# Side-chain swaps in a minibinder against anthranilate phosphoribosyltransferase

The target is anthranilate phosphoribosyltransferase protein from Nitrososphaerota, possibly a single domain of it.

Target sequence: MTDAYVMLNCELGAEAEIVEKLKELEQVVDVFETIGTHDMLVKLQAENFEKIREIVSWNIQKLDKVRSTATLIKKDN

Starting binder sequence: GIPEVEIYVETQELTPEVIGEKIILAIYMAAEEYPEEDAPVTVRFNGKYTIEILASPEIKELAKKLIALLFKKKNQ

Modelled complex:
């Protein structure tokens, strides 16, 4: 299993809608609000590094109101 | 195994503010795996830049406090 965090910015007012869509994903462990450089933090767990990148590319970055992302992926030993 | 953590950061924005926040989060991720041990943390940005940090228990506690200030769980 590979752990990752995705920070994302979204359109104003879209947070609840995006949270609902994110929580539909099996790999989403938690969602947090943030006041830093991004609007939200999403904790993910997936089979491996490549699956994390796939989820970010297809299930998160493609969401209509998501403006930008930054992903941190922990490499398993 | 030996306590060590390697974090890959892929970001569309590579500003000092983004870098600083991601380093704090990387230390927090190290705290989740090795809460009571010293752990070298290697953070690689966009496959180009590398930062190495020794995450002592004291630095991990600071990162946890900073994360709590920056992030709120959505299900509150």
């Amino acid at each position: 299993m590979t752990d990752a965090y995705v920070m994302l910015n979204c359109e104003l007012g879209a947070e609840a809608e995006i949270v609902e869509k994110l929580k539909e994903l099996e790999q989403v462990v938690d969602v947090f609000e943030t006041i830093g450089t991004h609007d939200m933090l999403v904790k993910l767990q997936a089979e491996n590094f490549e699956k994390i990148r796939e989820i970010v590319s297809w299930n998160i970055q493609k969401l209509d109101k998501v403006r930008s992302t930054a992903t941190l992926i922990k490499k398993d030993n | 195994g030996i306590p060590e953590v390697e974090i890959y950061v892929e970001t569309q924005e590579l500003t000092p503010e983004v870098i600083g926040e991601k380093i704090i989060l990387a230390i927090y991720m190290a705290a989740e795996e090795y809460p009571e041990e010293d752990a070298p943390v290697t953070v690689r940005f966009n496959g180009k830049y590398t930062i190495e940090i020794l995450a002592s228990p004291e630095i991990k506690e600071l990162a946890k406090k900073l994360i709590a200030l920056l992030f709120k769980k959505k299900n509150q």

Nothing here is measured in a laboratory: the structures and the effect of each swap are computed predictions.

## E17K and E21Q

E17K with E21Q is predicted to benefit binding relative to the starting design. In the binder's first helix, E17 grazes target T37, while E21 rests on target G36 and T37 and hydrogen-bonds to the latter. K17 has no stable partner, and Q21 only brushes target M7. Elsewhere, binder Y28 and E32 gain packing against target Y5, and binder F71 against target F32, although binder K22 loses its hydrogen bond to target H38. The benefit may therefore be indirect. This mutant becomes the current lead.

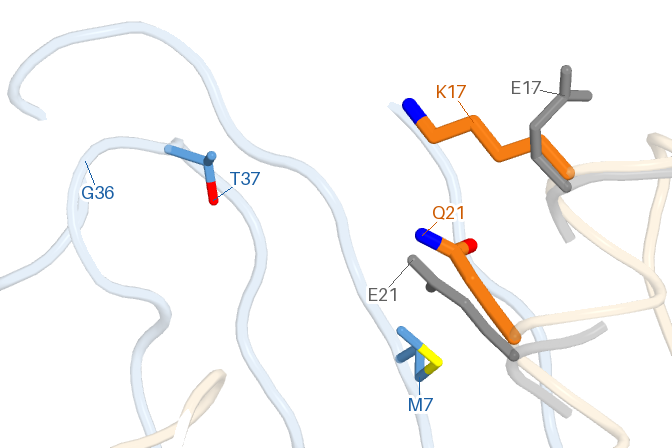
E21Q and E17K near target M7, G36 and T37, with old side chains in gray, new ones in orange and target residues in blue. Throughout, dashed lines are the polar contacts of just the one model drawn; the text counts only contacts that most of the models share.

## E32L and K74Q

The predicted verdict on E32L with K74Q is an impaired binder. In the first helix, leucine cannot reproduce E32's hydrogen bond to target Y5 or its salt bridge to target K43. In the binder's tail, Q74 still touches target E33 but loses the salt bridge to it, along with contacts to target K23, V31 and F32. Either set of losses could be responsible, and neither swap is kept.

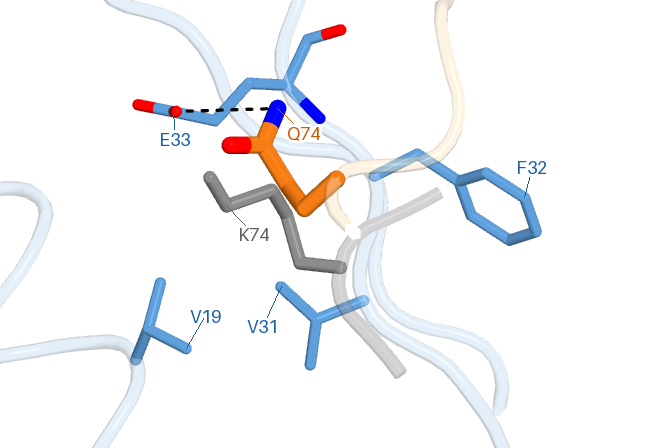
Binder K74Q beside target V19, V31, F32 and E33.

## L70Q and K73E

With L70Q and K73E, the modelled complex seems about as tightly bound as the current lead. Binder position 70 only skims target E33, T34 and I35 with either side chain. E73 still lies against target F32, but replaces a salt bridge to target D30 with a like-charge pairing, suggesting that this bridge contributes little. The lead is unchanged.

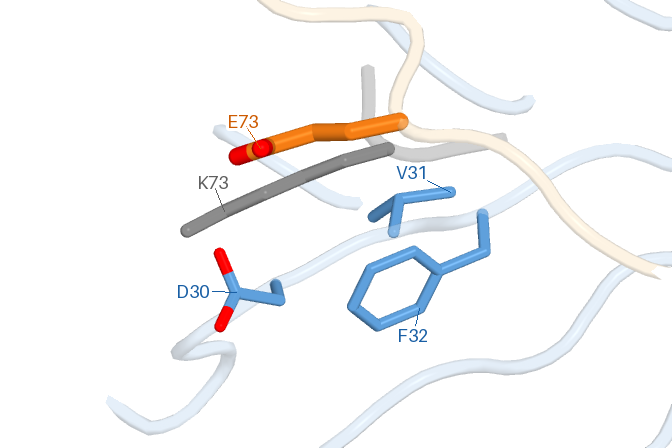
K73E beside target D30, V31 and F32.

## Y34L

The Y34L mutant is classified as strongly affinity-reducing in the prediction and is dropped. Y34, in a binder loop, has only marginal contact with target N77, and L34 has no lasting contact. Binder Q21 gains packing on target M7, but binder Y28 and E32 lose their hold on target Y5. The aromatic ring may support the neighbouring helix, since its own target contact hardly explains so large an effect.

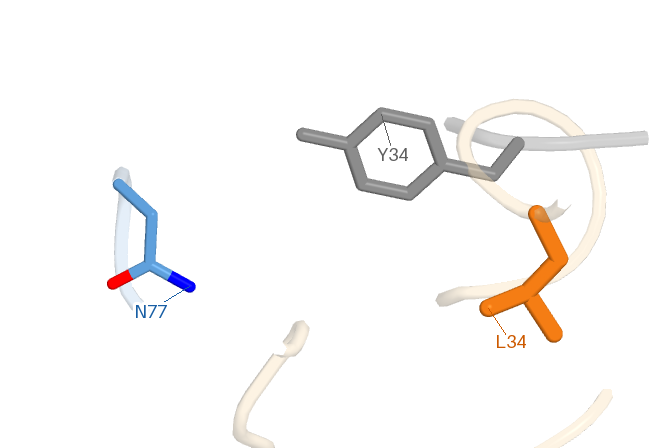
Y34L near target N77.

## Q76Y

Relative to the current lead, Q76Y is expected to be neutral for binding. The binder's terminal glutamine has no steady partner, whereas tyrosine settles against target V19 and K23. Binder K74 meanwhile loses its backbone hydrogen bond to target K23, which may offset the gain. The swap is not retained.

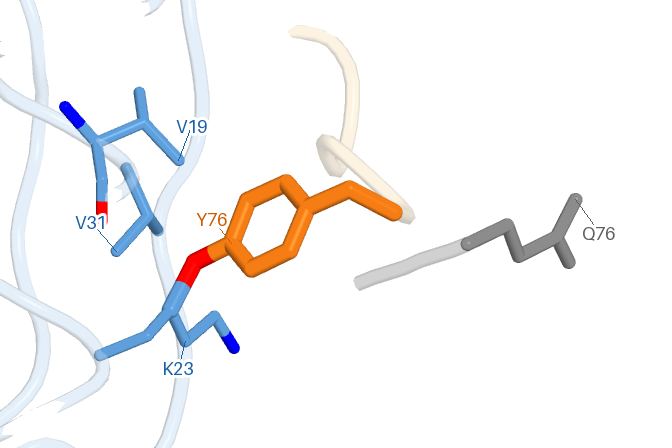
Q76Y near target V19, K23 and V31, with the old binder laid onto the new pose.

## K22I and K74L

For K22I with K74L, the computed verdict is an improved binder. In the first helix, I22 keeps lysine's contact with target L72 but not M7. In the tail, L74 gives up the salt bridge to target E33 and the hydrogen bond to target K23. It retains packing on target V31, F32 and E33 and the backbone bond to V31, and newly reaches target V19.

Binder V18 also gains contact with target T37 and H38, and binder Q12 a backbone bond to target T69. Nonpolar side chains plausibly suit these partly hydrophobic sites better than lysines, though neither swap is tested alone. Both enter the current lead.

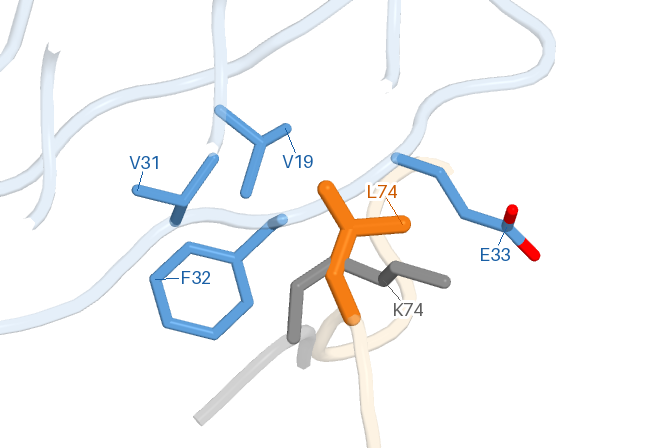
Binder K74L beside target V19, V31, F32 and E33.

## I7L and Q21S

With I7L and Q21S, the predicted complex seems more loosely bound. On the binder's first strand, I7 contacts target L72 and K74, but L7 reaches only the latter. In the current lead, Q21 lies against target G36 and T37 and hydrogen-bonds to both the backbone and side chain of T37. The shorter serine keeps only the side-chain bond and packs against target M7 instead. Poorer fit at either site could explain the decline, and both swaps are discarded.

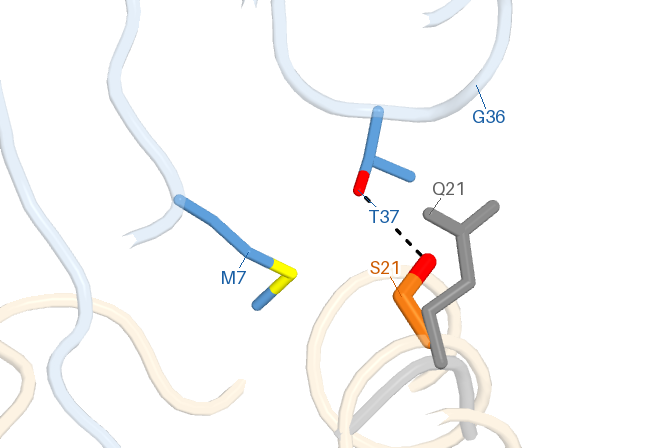
Q21S beside target M7, G36 and T37.

## Y8E and R44K

The prediction classes Y8E with R44K as affinity-neutral. On the first strand, E8 preserves tyrosine's packing against target F49 and K75 and its backbone bond to target I73. An added salt bridge to target K75 brings no evident net benefit. Binder position 44, on the second strand, stays out of contact. Neither swap is adopted.

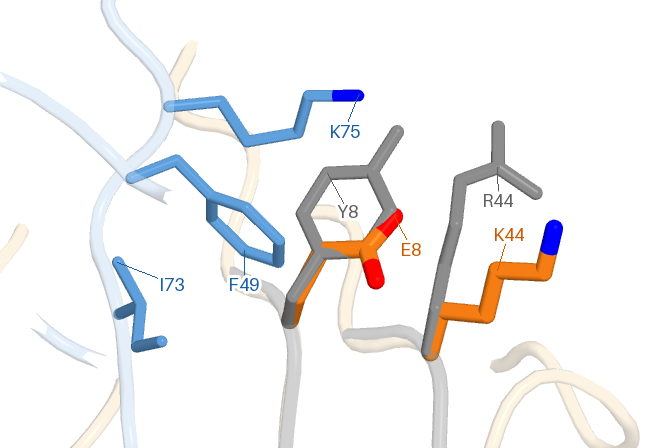
Y8E and R44K, shown with target F49, I73 and K75.

## E6W and A26W

E6W with A26W is predicted to be highly detrimental to binding, and the current lead stands. W6 keeps the first strand's backbone bond to target K75 but loses the salt bridge to it. Helix position 26 scarcely meets target L72 before or after, yet binder L25 loses contact with target M7, and binder M29 with target L72. A bulky W26 may displace the helix, although its effect cannot be separated from that of W6.

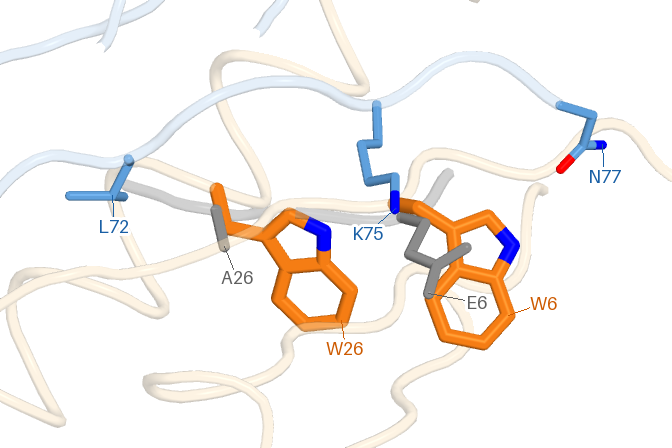
E6W and A26W, shown with target L72, K75 and N77.

## I7Y

The I7Y mutant is computed to be an impaired binder and is set aside. Tyrosine still contacts target L72 and K74, but binder V5 and M29 both lose contact with target K74, and binder E32 loses its hydrogen bond to target Y5. As the mutant containing I7L also declines, this strand site may prefer isoleucine's compact, β-branched shape.

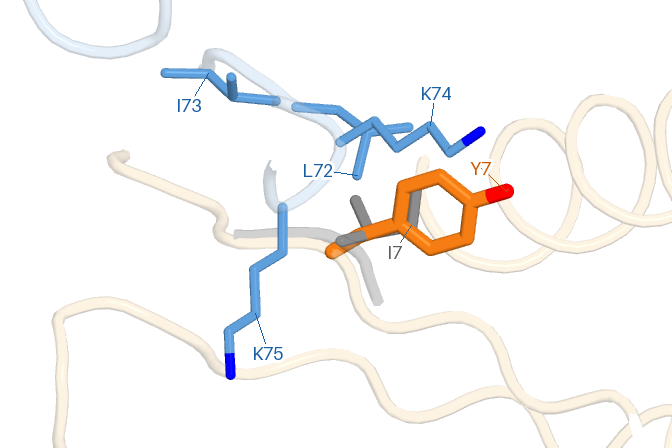
I7Y beside target L72, I73, K74 and K75.

## L25V and K73F

With L25V and K73F, the modelled complex appears about as tightly bound as before. In the first helix, V25 keeps target Y5 and L72 and exchanges target M7 for L41, while binder I22 picks up the M7 contact. F73 loses both the salt bridge to target D30 and the packing on target F32, again suggesting a dispensable side chain. The lead stays as it is.

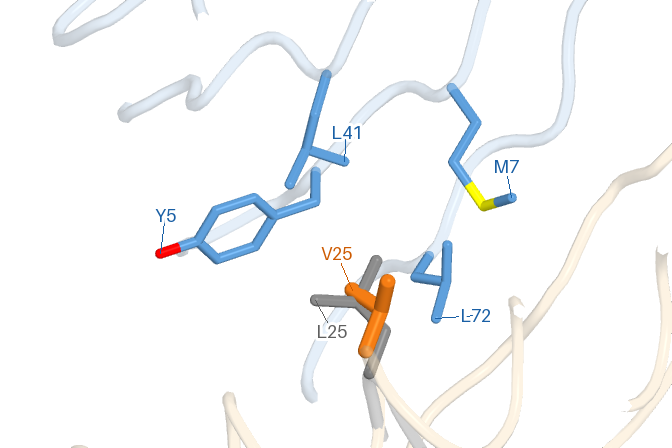
L25V among target Y5, M7, L41 and L72.

## K72R

K72R falls in the affinity-neutral class by prediction. This residue on the binder's fourth strand pairs with target E33 through a backbone hydrogen bond, which arginine forms as lysine does. The swap is not carried forward.

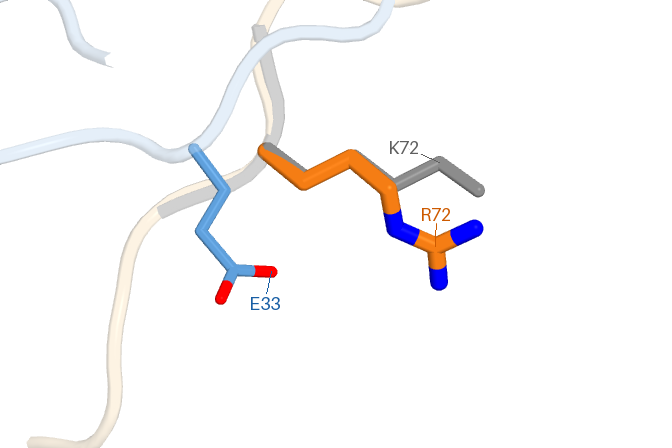
K72R beside target E33.

## P40K

Relative to the current lead, P40K is expected to benefit binding. Neither proline nor lysine at this position on the binder's second strand makes a lasting target contact, so the contacts do not explain the gain. One possibility is that removing proline, which lacks a backbone NH, steadies the strand. The swap joins the current lead.

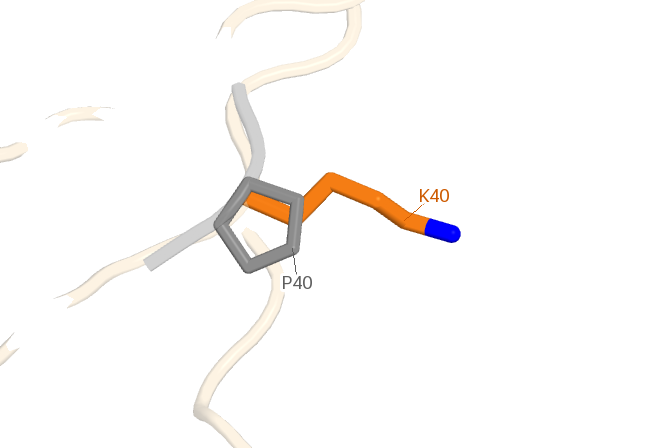
P40K, with no target residue close enough to be drawn.

## T11V

The predicted verdict on T11V is an equivalent binder. Threonine and valine have similar shapes, and both rest on target A70 from the first strand, so the hydroxyl appears unnecessary. Binder K72 gains packing on target E33 without evident benefit. The lead keeps T11.

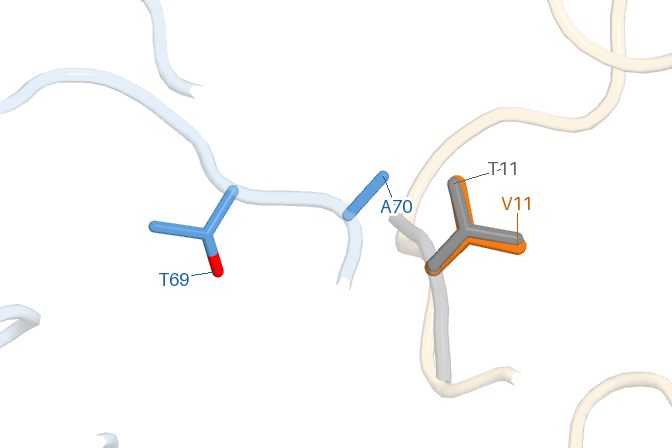
T11V beside target T69 and A70.

## L25S and K72R

With L25S and K72R, the computed complex seems more loosely bound. Helix residue L25 fits against target Y5, M7 and L72, whereas the small, polar serine only brushes the last two. R72 keeps the backbone bond to target E33. Because K72R alone is neutral in the preceding lead, lost hydrophobic packing at position 25 is the probable cause. The mutant is dropped.

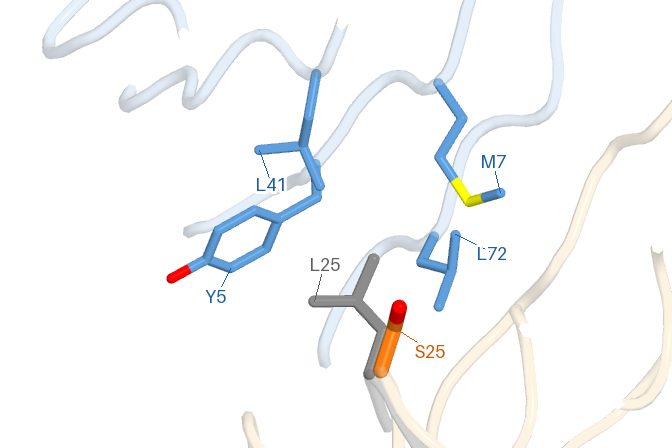
L25S among target Y5, M7, L41 and L72.

## Y28Q

Y28Q is classified as affinity-neutral in the prediction and is not kept. Y28, in the first helix, only grazes target Y5 in the current lead, and glutamine makes no stable contact. Binder M29 gains target A4, while binder L25 loses target Y5 and binder Q12 loses contacts with target S68 and T69. These shifts appear to have little net effect.

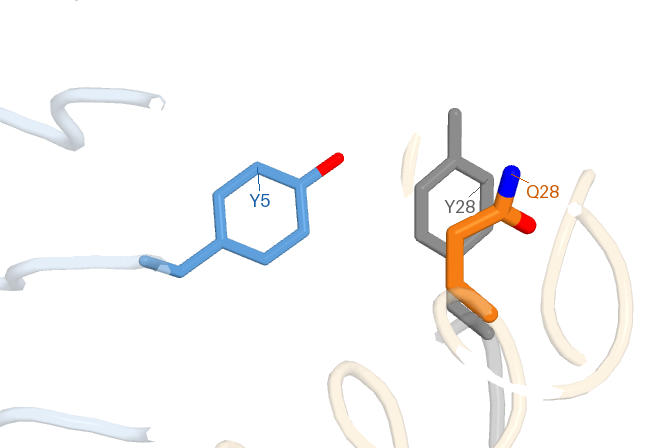
Y28Q near target Y5.

## L70F

L70F is predicted to be neutral for binding relative to the current lead. In the binder's second helix, F70 keeps the backbone bond to target I35 and adds one to target T34. Both use the binder's main chain, which may explain why glutamine and phenylalanine are each tolerated here. The lead keeps L70.

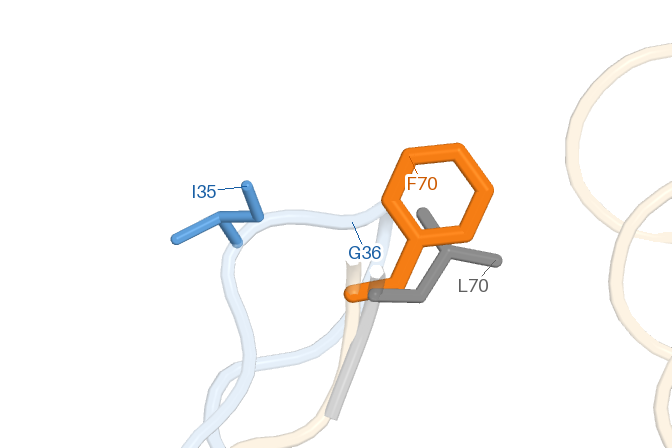
L70F beside target I35 and G36.

## Final design: E17K, E21Q, K22I, P40K and K74L

The best design is the lead established by the P40K mutant. It is predicted to bind far better than the starting design, with a confidently modelled interface.

Final binder sequence: GIPEVEIYVETQELTPKVIGQIIILAIYMAAEEYPEEDAKVTVRFNGKYTIEILASPEIKELAKKLIALLFKKLNQ

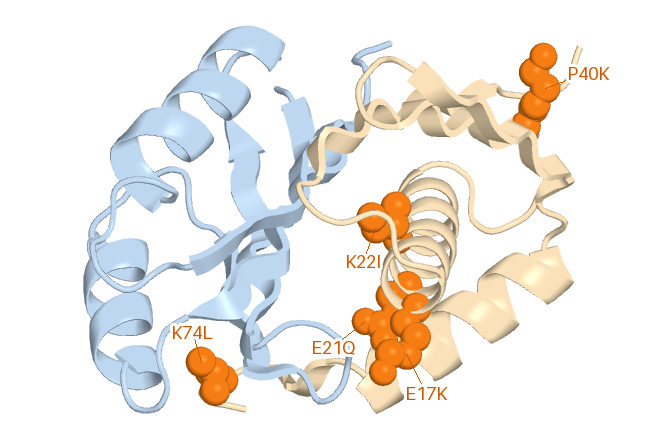
The whole final complex, with the target in pale blue, the binder in pale orange and side chains that differ from the start as orange spheres.

## What the predictions favor

The predictions favor a binder that pairs its backbone with two target segments. Binder positions 6, 8 and 10 bond to target K75, I73 and T71, and binder positions 70, 72 and 74 to target I35, E33 and V31. The substitutions tried at binder positions 8, 11, 70, 72 and 73 change little.

Nonpolar side chains carry much of the remaining interface. Binder I7, I22, L25 and M29 gather around target L72, with L25 and M29 also covering target Y5, while binder F71 meets target F32 and L41. Isoleucine is favored at binder position 7, and leucine or valine at 25. Binder I22 and L74 are favored as a pair, the latter reaching target V19.

Among polar binder residues, K17 and Q21 are favored together near target T37, and lysine is preferred to proline at position 40. The best design also retains binder E6 opposite target K75, and binder E32 opposite target Y5 and K43.

On the binder, the predictions argue against tyrosine at 7, serine at 25, and the pairs I7L with Q21S and E32L with K74Q. The largest predicted losses come from paired tryptophans at 6 and 26, and from replacing Y34 with leucine even though that tyrosine hardly meets the target.